# Fitting an antibody to a charged helical surface

An Nlp family transcriptional regulator from Pseudomonadota posed a mixed chemical problem: its site placed arginines and glutamates beside leucines. A binder had to cover the nonpolar surface without stripping water from charges it could not pair.

Target sequence: MDALEITYRLKRLGLTQSGISRQLGVSTSVVGNVIHDRVTAYDIASHIAQLLGEEVSALWPNRYCFKPRGSMAQRKARTAQRPESPPAEASPLPGGEP

Starting antibody Fv: VH: QVQLQESGPGLVKPSETLSLTCTVSGFSDSYYIWHWVRQAPGKGLEWLGVIYSSGLIGYNTPFTSRLTISVDTSKNQFSLKLSSVTAADTAVYYCARIFPGRDAHWGQGTLVTVSS VL: EIVLTQSPDFQSVTPKEKVTITCRASQSVFKYLHWYQQKPDQSPKLLIKHASTLESGIPSRFSGSGSGTDFTLTINSLEAEDAATYYCQQNLDLLWTFGQGTKLEIK

Here is the predicted structure of the unmutated complex.
């Protein structure tokens, strides 16, 4: 999936890159770089894939082909250090009306 | 293994509020997407709405004035309230955890009949 | 709203024959089109995801194809247990829609 398609789908959910960056505790530029397949950041990629209801490898087939066993250990360490952030900013209900 | 079970009254009077709860077991993920879908007897599937762990909520357009979906994460429950019901709201109501690109887990469904 | 229109609404088929069901979207949904099977008095069951990917545990006689607006579900060599109603569903955006359904019966 290319970055324009990912960005388009996130917009249809009413989500912004800045809202995602606040939820994850990372800069907006890092979120943009993950979407554009410029950097490897599995936890950020996994979060975006979950928002879209997709596998990470479906969004970025050439970067995240499998999950190494070390991913679980990295996830535990990151969760222990990361402060709770507010939920991503939600748009009004998309539905066309009103 | 995720399991979902709908519960609530099977009979609701016209003009009253239909209220259902979905209890989720086998779920430990901090991220969730929960849906409500219904099916009138002999009819097709009708998507009602969704709630995300991020706080994002979506309602199908015909229901925006009558439908409320909510979640209680401390009880692993999510709920549906549909106000001002008529006989047209008679259906089997399903709760579901659906990631169409990954997997889908549906409850068994519960029939709600709207009748005097 | 993205409208999904299935064809046919109903089909009566002989076992062992090939069955084809189509789904047309009112606008492009890319590959974000999925197929469900529902047998009487049962919850829907996911068959095909992303237009063509077979869900785990689904028999290989089922397949899906298409992208954009035109999609096809195929059952190669129909079996009696395949008598059910089939739905396409899109999740391109927050507002999901289902097709109206295609009922398959065995002759």
């Amino acid at each position: 999936m290319d970055a324009l398609e990912i960005t388009y789908r996130l917009k249809r959910l009413g989500l912004t890159q800045s809202g995602i960056s606040r939820q994850l505790g990372v800069s907006t530029s890092v979120v943009g770089n993950v979407i554009h397949d410029r950097v490897t950041a599995y936890d950020i990629a996994s979060h975006i894939a979950q928002l879209l209801g997709e596998e990470v490898s479906a969004l970025w087939p050439n970067r995240y082909c499998f999950k190494p066993r070390g991913s679980m250990a990295q996830r535990k360490a990151r969760t222990a250090q990361r402060p709770e952030s507010p939920p991503a900013e939600a748009s009004p209900l998309p539905g066309g009306e009103p | 293994q995720v399991q979902l079970q709908e519960s609530g009254p099977g009979l609701v009077k016209p003009s009253e509020t239909l209220s259902l709860t979905c209890t989720v077991s086998g779920f430990s993920d901090s991220y969730y997407i929960w849906h409500w879908v219904r099916q009138a007897p002999g009819k097709g599937l009708e998507w009602l709405g969704v709630i995300y762990s991020s706080g994002l909520i979506g309602y199908n357009t015909p229901f925006t004035s009558r439908l409320t979906i909510s979640v209680d994460t401390s009880k692993n429950q999510f709920s549906l309230k549909l106000s001002s019901v008529t006989a047209a709201d008679t259906a089997v109501y399903y709760c579901a955890r659906i990631f169409p690109g990954r997997d889908a887990h549906w409850g068994q469904g519960t029939l709600v009949t709207v009748s005097s | 709203e993205i409208v999904l229109t299935q064809s046919p609404d109903f089909q009566s088929v002989t076992p062992k024959e090939k069955v084809t069901i189509t789904c047309r979207a009112s606008q492009s949904v890319f590959k974000y089109l999925h197929w469900y099977q529902q047998k009487p008095d049962q919850s829907p069951k996911l068959l095909i995801k992303h237009a063509s990917t077979l869900e785990s545990g689904i028999p290989s006689r089922f397949s899906g194809s298409g992208s954009g607006t035109d999609f096809t579900l195929t059952i190669n060599s129909l079996e009696a247990e395949d008598a059910a109603t089939y739905y396409c569903q899109q999740n391109l955006d927050l507002l999901w829609t289902f097709g109206q359904g295609t009922k398959l019966e065995i002759k």

The structures and binding effects described here were computed, not measured, however plausible they may seem. Antibody residues are labelled VH or VL and numbered sequentially along each chain. Each variant was built from and compared with the current lead, initially the starting Fv.

## The VH loops and VL Leu92

VH Y31T shortened a tyrosine that rested against target Gln50 and Leu51. Predicted binding was essentially unchanged, and the mutation was not kept. Threonine reached only Gln50, but the antibody shifted and VH Tyr52 hydrogen-bonded to the target's Leu51 backbone, perhaps compensating.

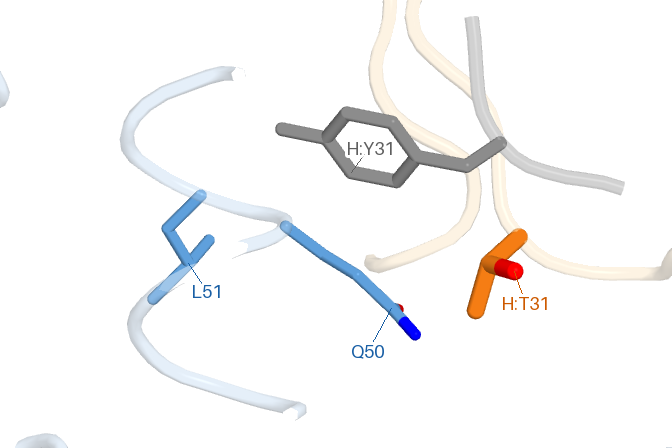
VH Y31T is shown with the old side chain gray, the new one orange, and target Gln50 and Leu51 blue. Throughout, dashed lines are the polar contacts of just the one model drawn; the text follows the consensus of the predictions, so the two can differ.

VH G58L added a side chain where glycine had grazed target Leu93. The modelled interface deteriorated sharply. No reliable binding arrangement emerged, so crowding by the leucine was only a possible explanation.

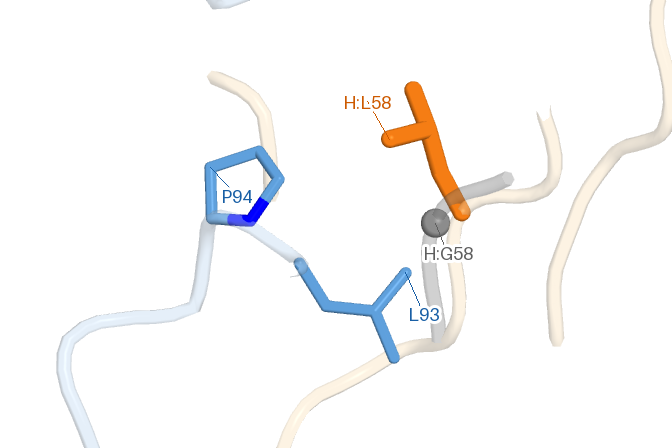
VH G58L is overlaid on the lead's pose near target Leu93 and Pro94.

VL L92W enlarged a leucine lying against target Tyr8 and Arg12. This variant was expected to be a much weaker binder. Its contacts were uncertain, but the rigid indole may have fitted poorly in leucine's place.

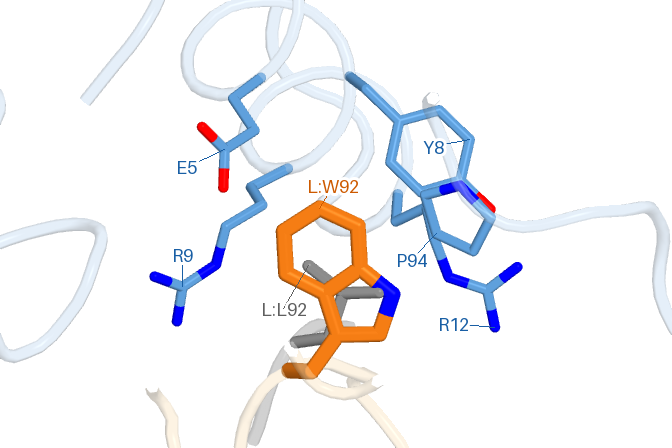
VL L92W is shown with target Glu5, Tyr8, Arg9 and Arg12.

VH G55V replaced a glycine with no consistent target contact. Predicted binding was weaker, and the antibody could not be placed confidently. Lost contacts did not explain this; valine may have restricted the loop's backbone.

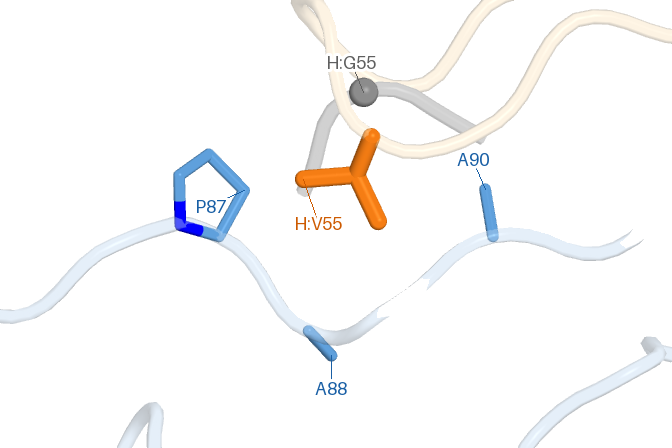
VH G55V is overlaid on the lead's pose near target Pro87, Ala88 and Ala90.

## Both chains across the site

One variant combined VH Y31D, Y59F and R102S with VL Y32H. In VH, Tyr31 had contacted target Gln50 and Leu51, Tyr59 had brushed Leu93 and Pro94, and Arg102 had met Glu55. VL Tyr32 had covered target Met1, Glu5 and Arg9, hydrogen-bonding to Glu5. Predicted binding was far weaker. No dependable complex formed, and no single mutation could be blamed.

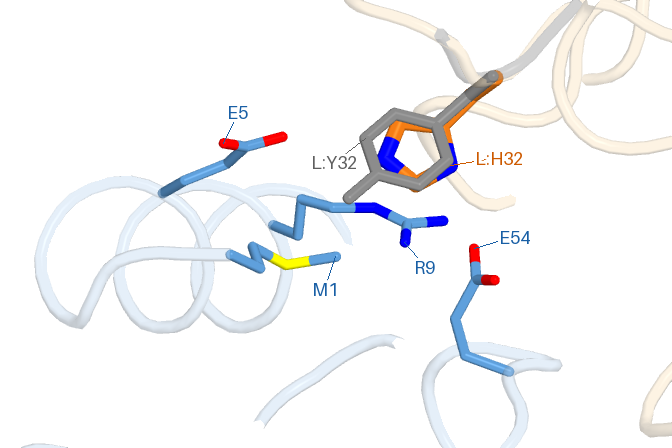
VL Y32H is overlaid on the lead's pose beside target Met1, Glu5, Arg9 and Glu54.

VL L92E substituted an acid for the leucine against target Tyr8 and Arg12. The modelled interface deteriorated greatly, leaving the geometry unclear. Despite the nearby arginine, this position apparently needed nonpolar packing more than a complementary charge.

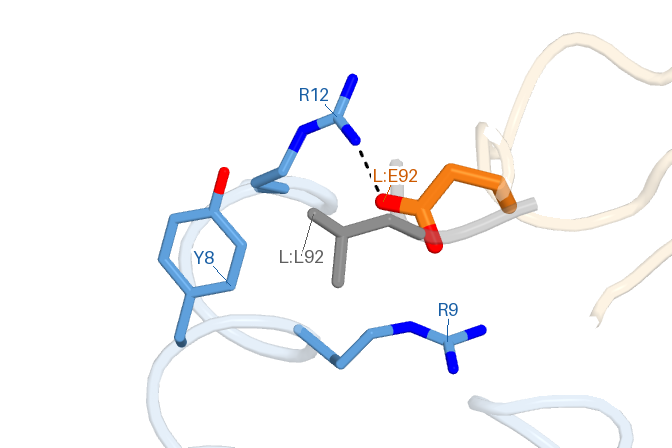
VL L92E is shown with target Tyr8, Arg9 and Arg12.

VH L56G accompanied VL Y32N, L92V and D93N. VH Leu56 had skimmed target Leu13 and Ala90. The VL residues had lined the target from Met1 to Arg12, with VL Asp93 forming a salt bridge to Arg12. The variant was expected to be a far weaker binder. Its placement was unresolved; smaller side chains and the lost charge could both have contributed.

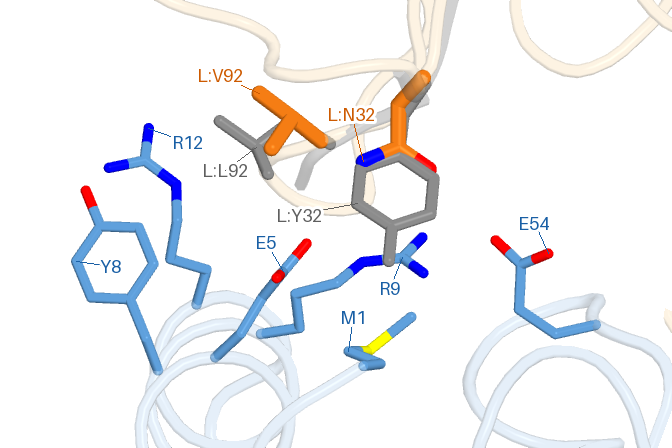
VL Y32N and L92V are overlaid on the lead's pose near target Glu5, Tyr8, Arg9 and Arg12.

VH F99D and P100S were paired with VL L92Y and L95G. VH Phe99 and, faintly, Pro100 had touched target Gly53. VL Leu92 had contacted target Tyr8 and Arg12, and VL Leu95 target Gly95. Predicted binding was much weaker, with no trustworthy structure. Disturbed hydrophobic packing in both CDR3 loops was a plausible cause.

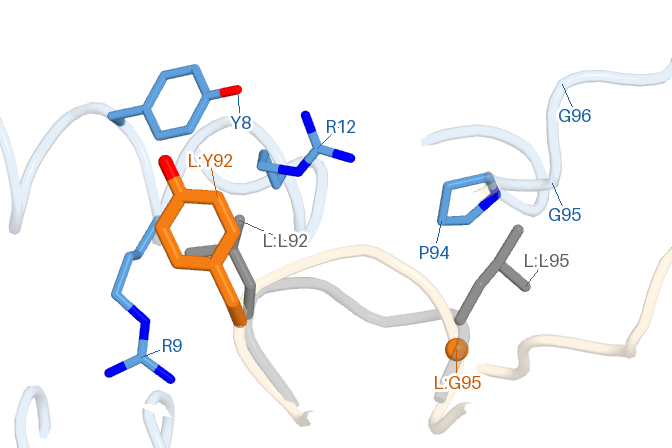
VL L92Y and L95G are overlaid on the lead's pose near target Tyr8, Arg12 and Gly95.

VH I57M came with VL Y32F, L94I and L95D. VH Ile57 had grazed target Leu93, while VL Tyr32, Leu94 and Leu95 had met the target's Glu5 patch, Leu13 and Gly95, respectively. The modelled interface deteriorated. New contacts could not be assigned, though losing the hydroxyl available to target Glu5 was one possible cost.

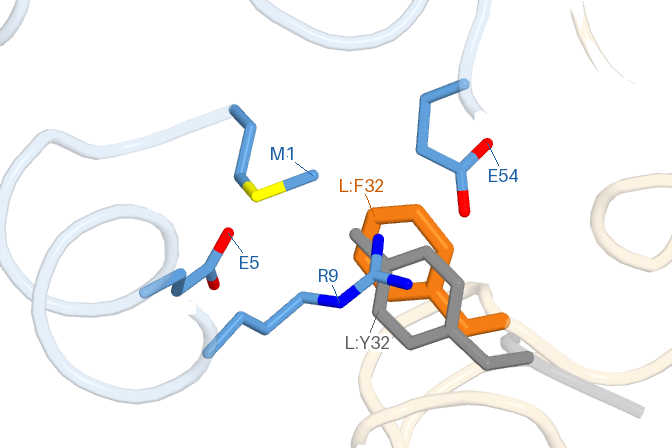
VL Y32F is shown with target Met1, Glu5, Arg9 and Glu54.

## Around target Glu5 and Arg12

VL D93E lengthened the acid that packed against target Arg12 and formed a salt bridge with it. Predicted binding was stronger, and this variant became the current lead. Glutamate kept both interactions, while a shift brought VH Arg102 against target Gly53. The extra methylene may have allowed that adjustment without breaking the ion pair.

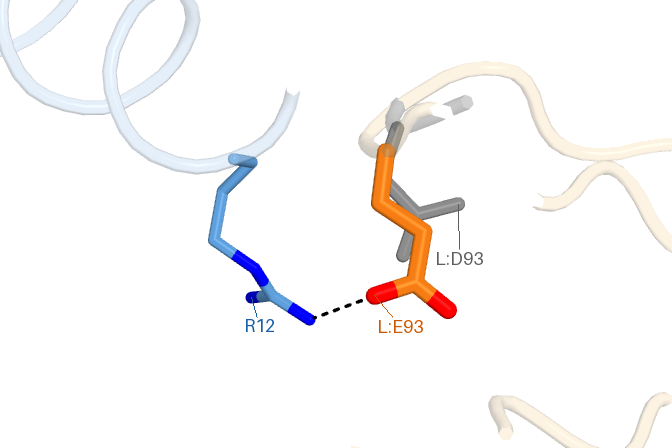
VL D93E is shown with target Arg12.

VH D29Y, Y31D and S54F were combined with VL Y32R. VH Tyr31 and, marginally, Asp29 had touched target Gln50; VH Ser54 had skimmed target Gln23, Leu51, Pro87 and Ala88; and VL Tyr32 had covered the target's Glu5 patch. The modelled interface deteriorated severely, with no settled orientation. Exchanging two contacting rings for charges may have been costly.

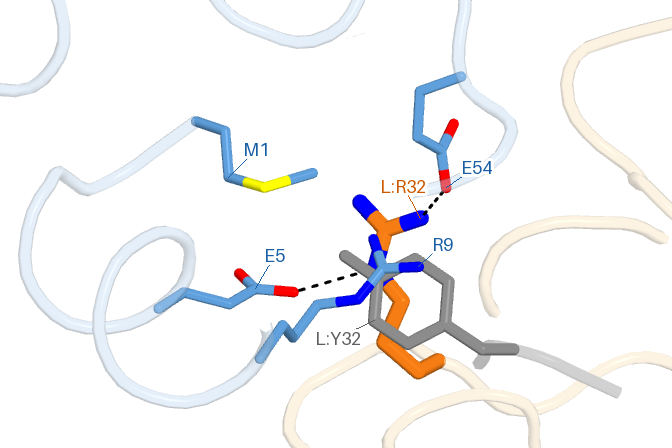
VL Y32R is shown with target Met1, Glu5, Arg9 and Glu54.

VH S54I, at that same lightly engaged serine, joined VL N91S, L92W and L94V. VL Asn91 and Leu94 had made backbone hydrogen bonds to target Arg9 and Arg12, respectively. VL Leu92 had rested on target Arg12, and VL Leu94 on target Leu13. Predicted binding was far weaker and the contacts were uncertain. Given its effect alone, VL L92W might have been enough to cause this.

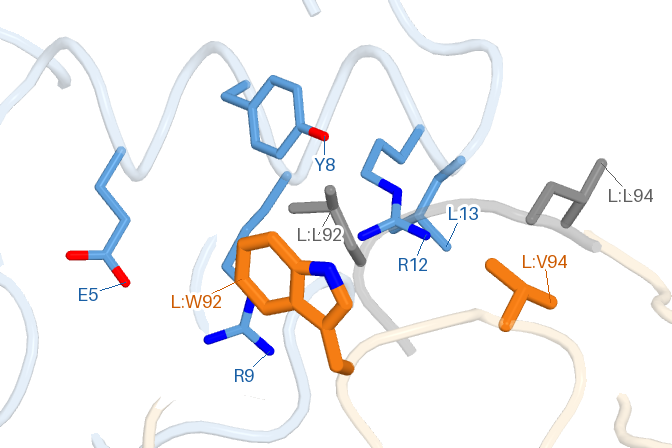
VL L92W and L94V are shown with target Tyr8, Arg9, Arg12 and Leu13.

VH L56I and I57Y accompanied VL Y32L and E93D. VH Leu56 had brushed target Leu13, and VH Ile57 the target's tail around Leu93. VL Tyr32 and Glu93 had bonded to target Glu5 and Arg12, respectively. This variant was expected to be a much weaker binder. No reliable structure clarified why, although it both removed the VL ring and reversed a favorable mutation.

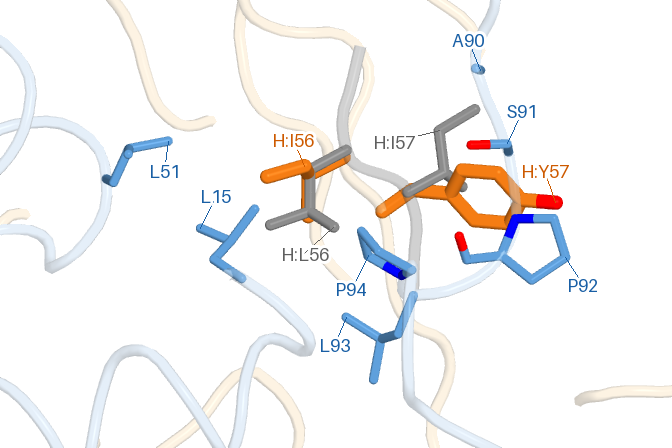
VH I57Y and L56I are shown with target Leu15, Leu51 and Ala90 through Pro94.

VL Y32W alone enlarged the ring that covered target Met1, Glu5 and Arg9. Predicted binding was far weaker, without a well-defined complex. Aromaticity was apparently insufficient; tyrosine's shape, its hydrogen bond to Glu5, or both probably mattered.

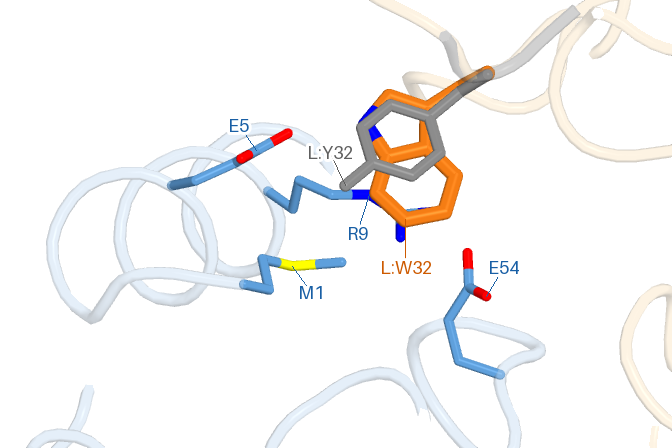
VL Y32W is overlaid on the lead's pose beside target Met1, Glu5, Arg9 and Glu54.

## Around target Gln50 and Leu51

VH I33Q put an amide where isoleucine had made no persistent target contact. The modelled interface improved, making this the current lead, with VL Glu93 retained. Glutamine hydrogen-bonded to the target's Gln50 backbone, and the antibody moved so that VH Tyr31 reached target Ser46. Supplying a partner for that backbone probably helped.

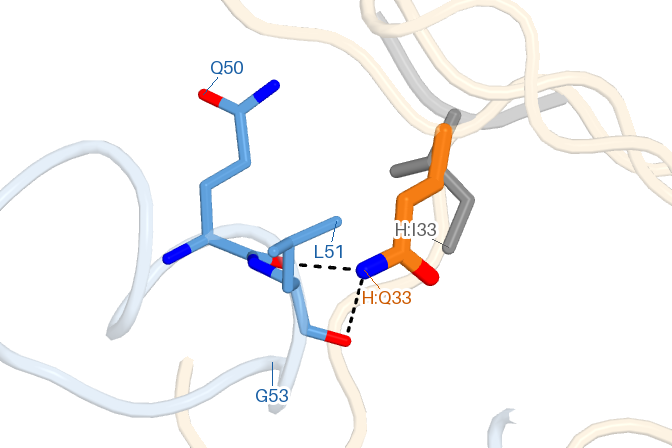
VH I33Q is shown with target Gln50, Leu51 and Gly53.

VH Y31F and S54I were combined with VL F30I and E93D. VH Tyr31 had contacted target Ser46, His47 and Gln50, while VH Ser54 had grazed target Gln23, His47 and Leu51. VL Phe30 had rested on target Tyr8, and VL Glu93 had paired with target Arg12. The variant was expected to be a stronger binder and became the current lead.

In the shifted complex, VH Phe31 met target His47, Gln50 and Leu51, and VH Ile54 nestled against target Leu15, Gln23 and Leu51. VL Ile30 still touched target Tyr8, and VL Asp93 kept the salt bridge. VL Tyr32 gained packing against target Glu5, while VL Leu94 lost its backbone bond to target Arg12. Better coverage of the target's leucines may have explained the gain, but no mutation was isolated.

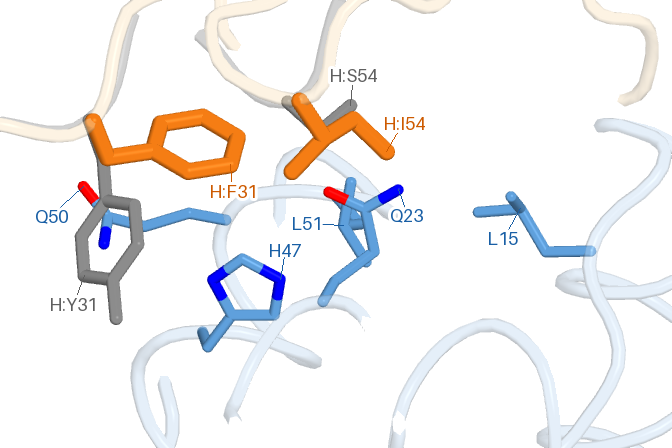
VH Y31F and S54I are shown near target Leu15, Gln23, His47, Gln50 and Leu51, with the previous binder overlaid on the new pose.

## The whole interface

This variant was the best overall, with predicted binding far stronger than the starting Fv's. It carried VH Y31F, I33Q and S54I and VL F30I, with VL position 93 back at aspartate.

Final sequences: VH: QVQLQESGPGLVKPSETLSLTCTVSGFSDSFYQWHWVRQAPGKGLEWLGVIYSIGLIGYNTPFTSRLTISVDTSKNQFSLKLSSVTAADTAVYYCARIFPGRDAHWGQGTLVTVSS VL: EIVLTQSPDFQSVTPKEKVTITCRASQSVIKYLHWYQQKPDQSPKLLIKHASTLESGIPSRFSGSGSGTDFTLTINSLEAEDAATYYCQQNLDLLWTFGQGTKLEIK

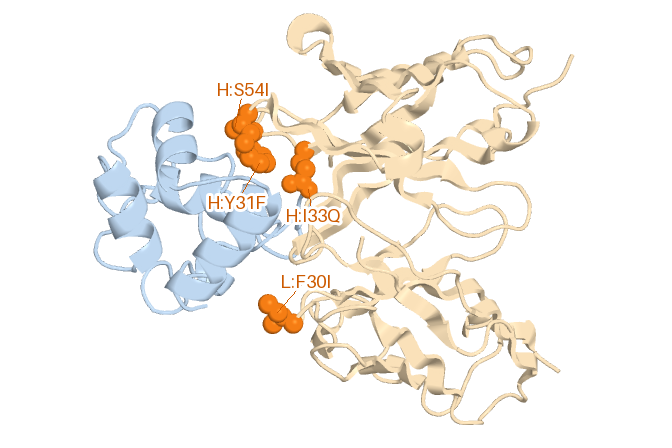
The final complex is shown with the target pale blue, the binder pale orange, and side chains differing from the start as orange spheres.

Along the target's N-terminal helix, the predictions favored tyrosine at VL 32 for Glu5 and Arg9, leucine at VL 92 for Tyr8 and Arg12, and an acid at VL 93 for Arg12. Glutamate was preferred there as a single mutation, yet aspartate served in the best design. Nonpolar VL Ile30 and Leu94 covered target Tyr8 and Leu13.

Around target Leu51, the predictions favored a combination including hydrophobic VH Phe31 and Ile54, beside VH Tyr52, with VH Gln33 bonding to the target's backbone. VH Phe99, Gly101 and Arg102 and VL His50 engaged the adjoining target loop, Gly53 to Glu55, although none was varied alone.

The predictions argued against tryptophan or glutamate at VL 92, tryptophan at VL 32, and branched side chains replacing VH Gly55 or Gly58. Other replacements of VL Tyr32 and Leu92 also fared poorly, but only appeared in combinations.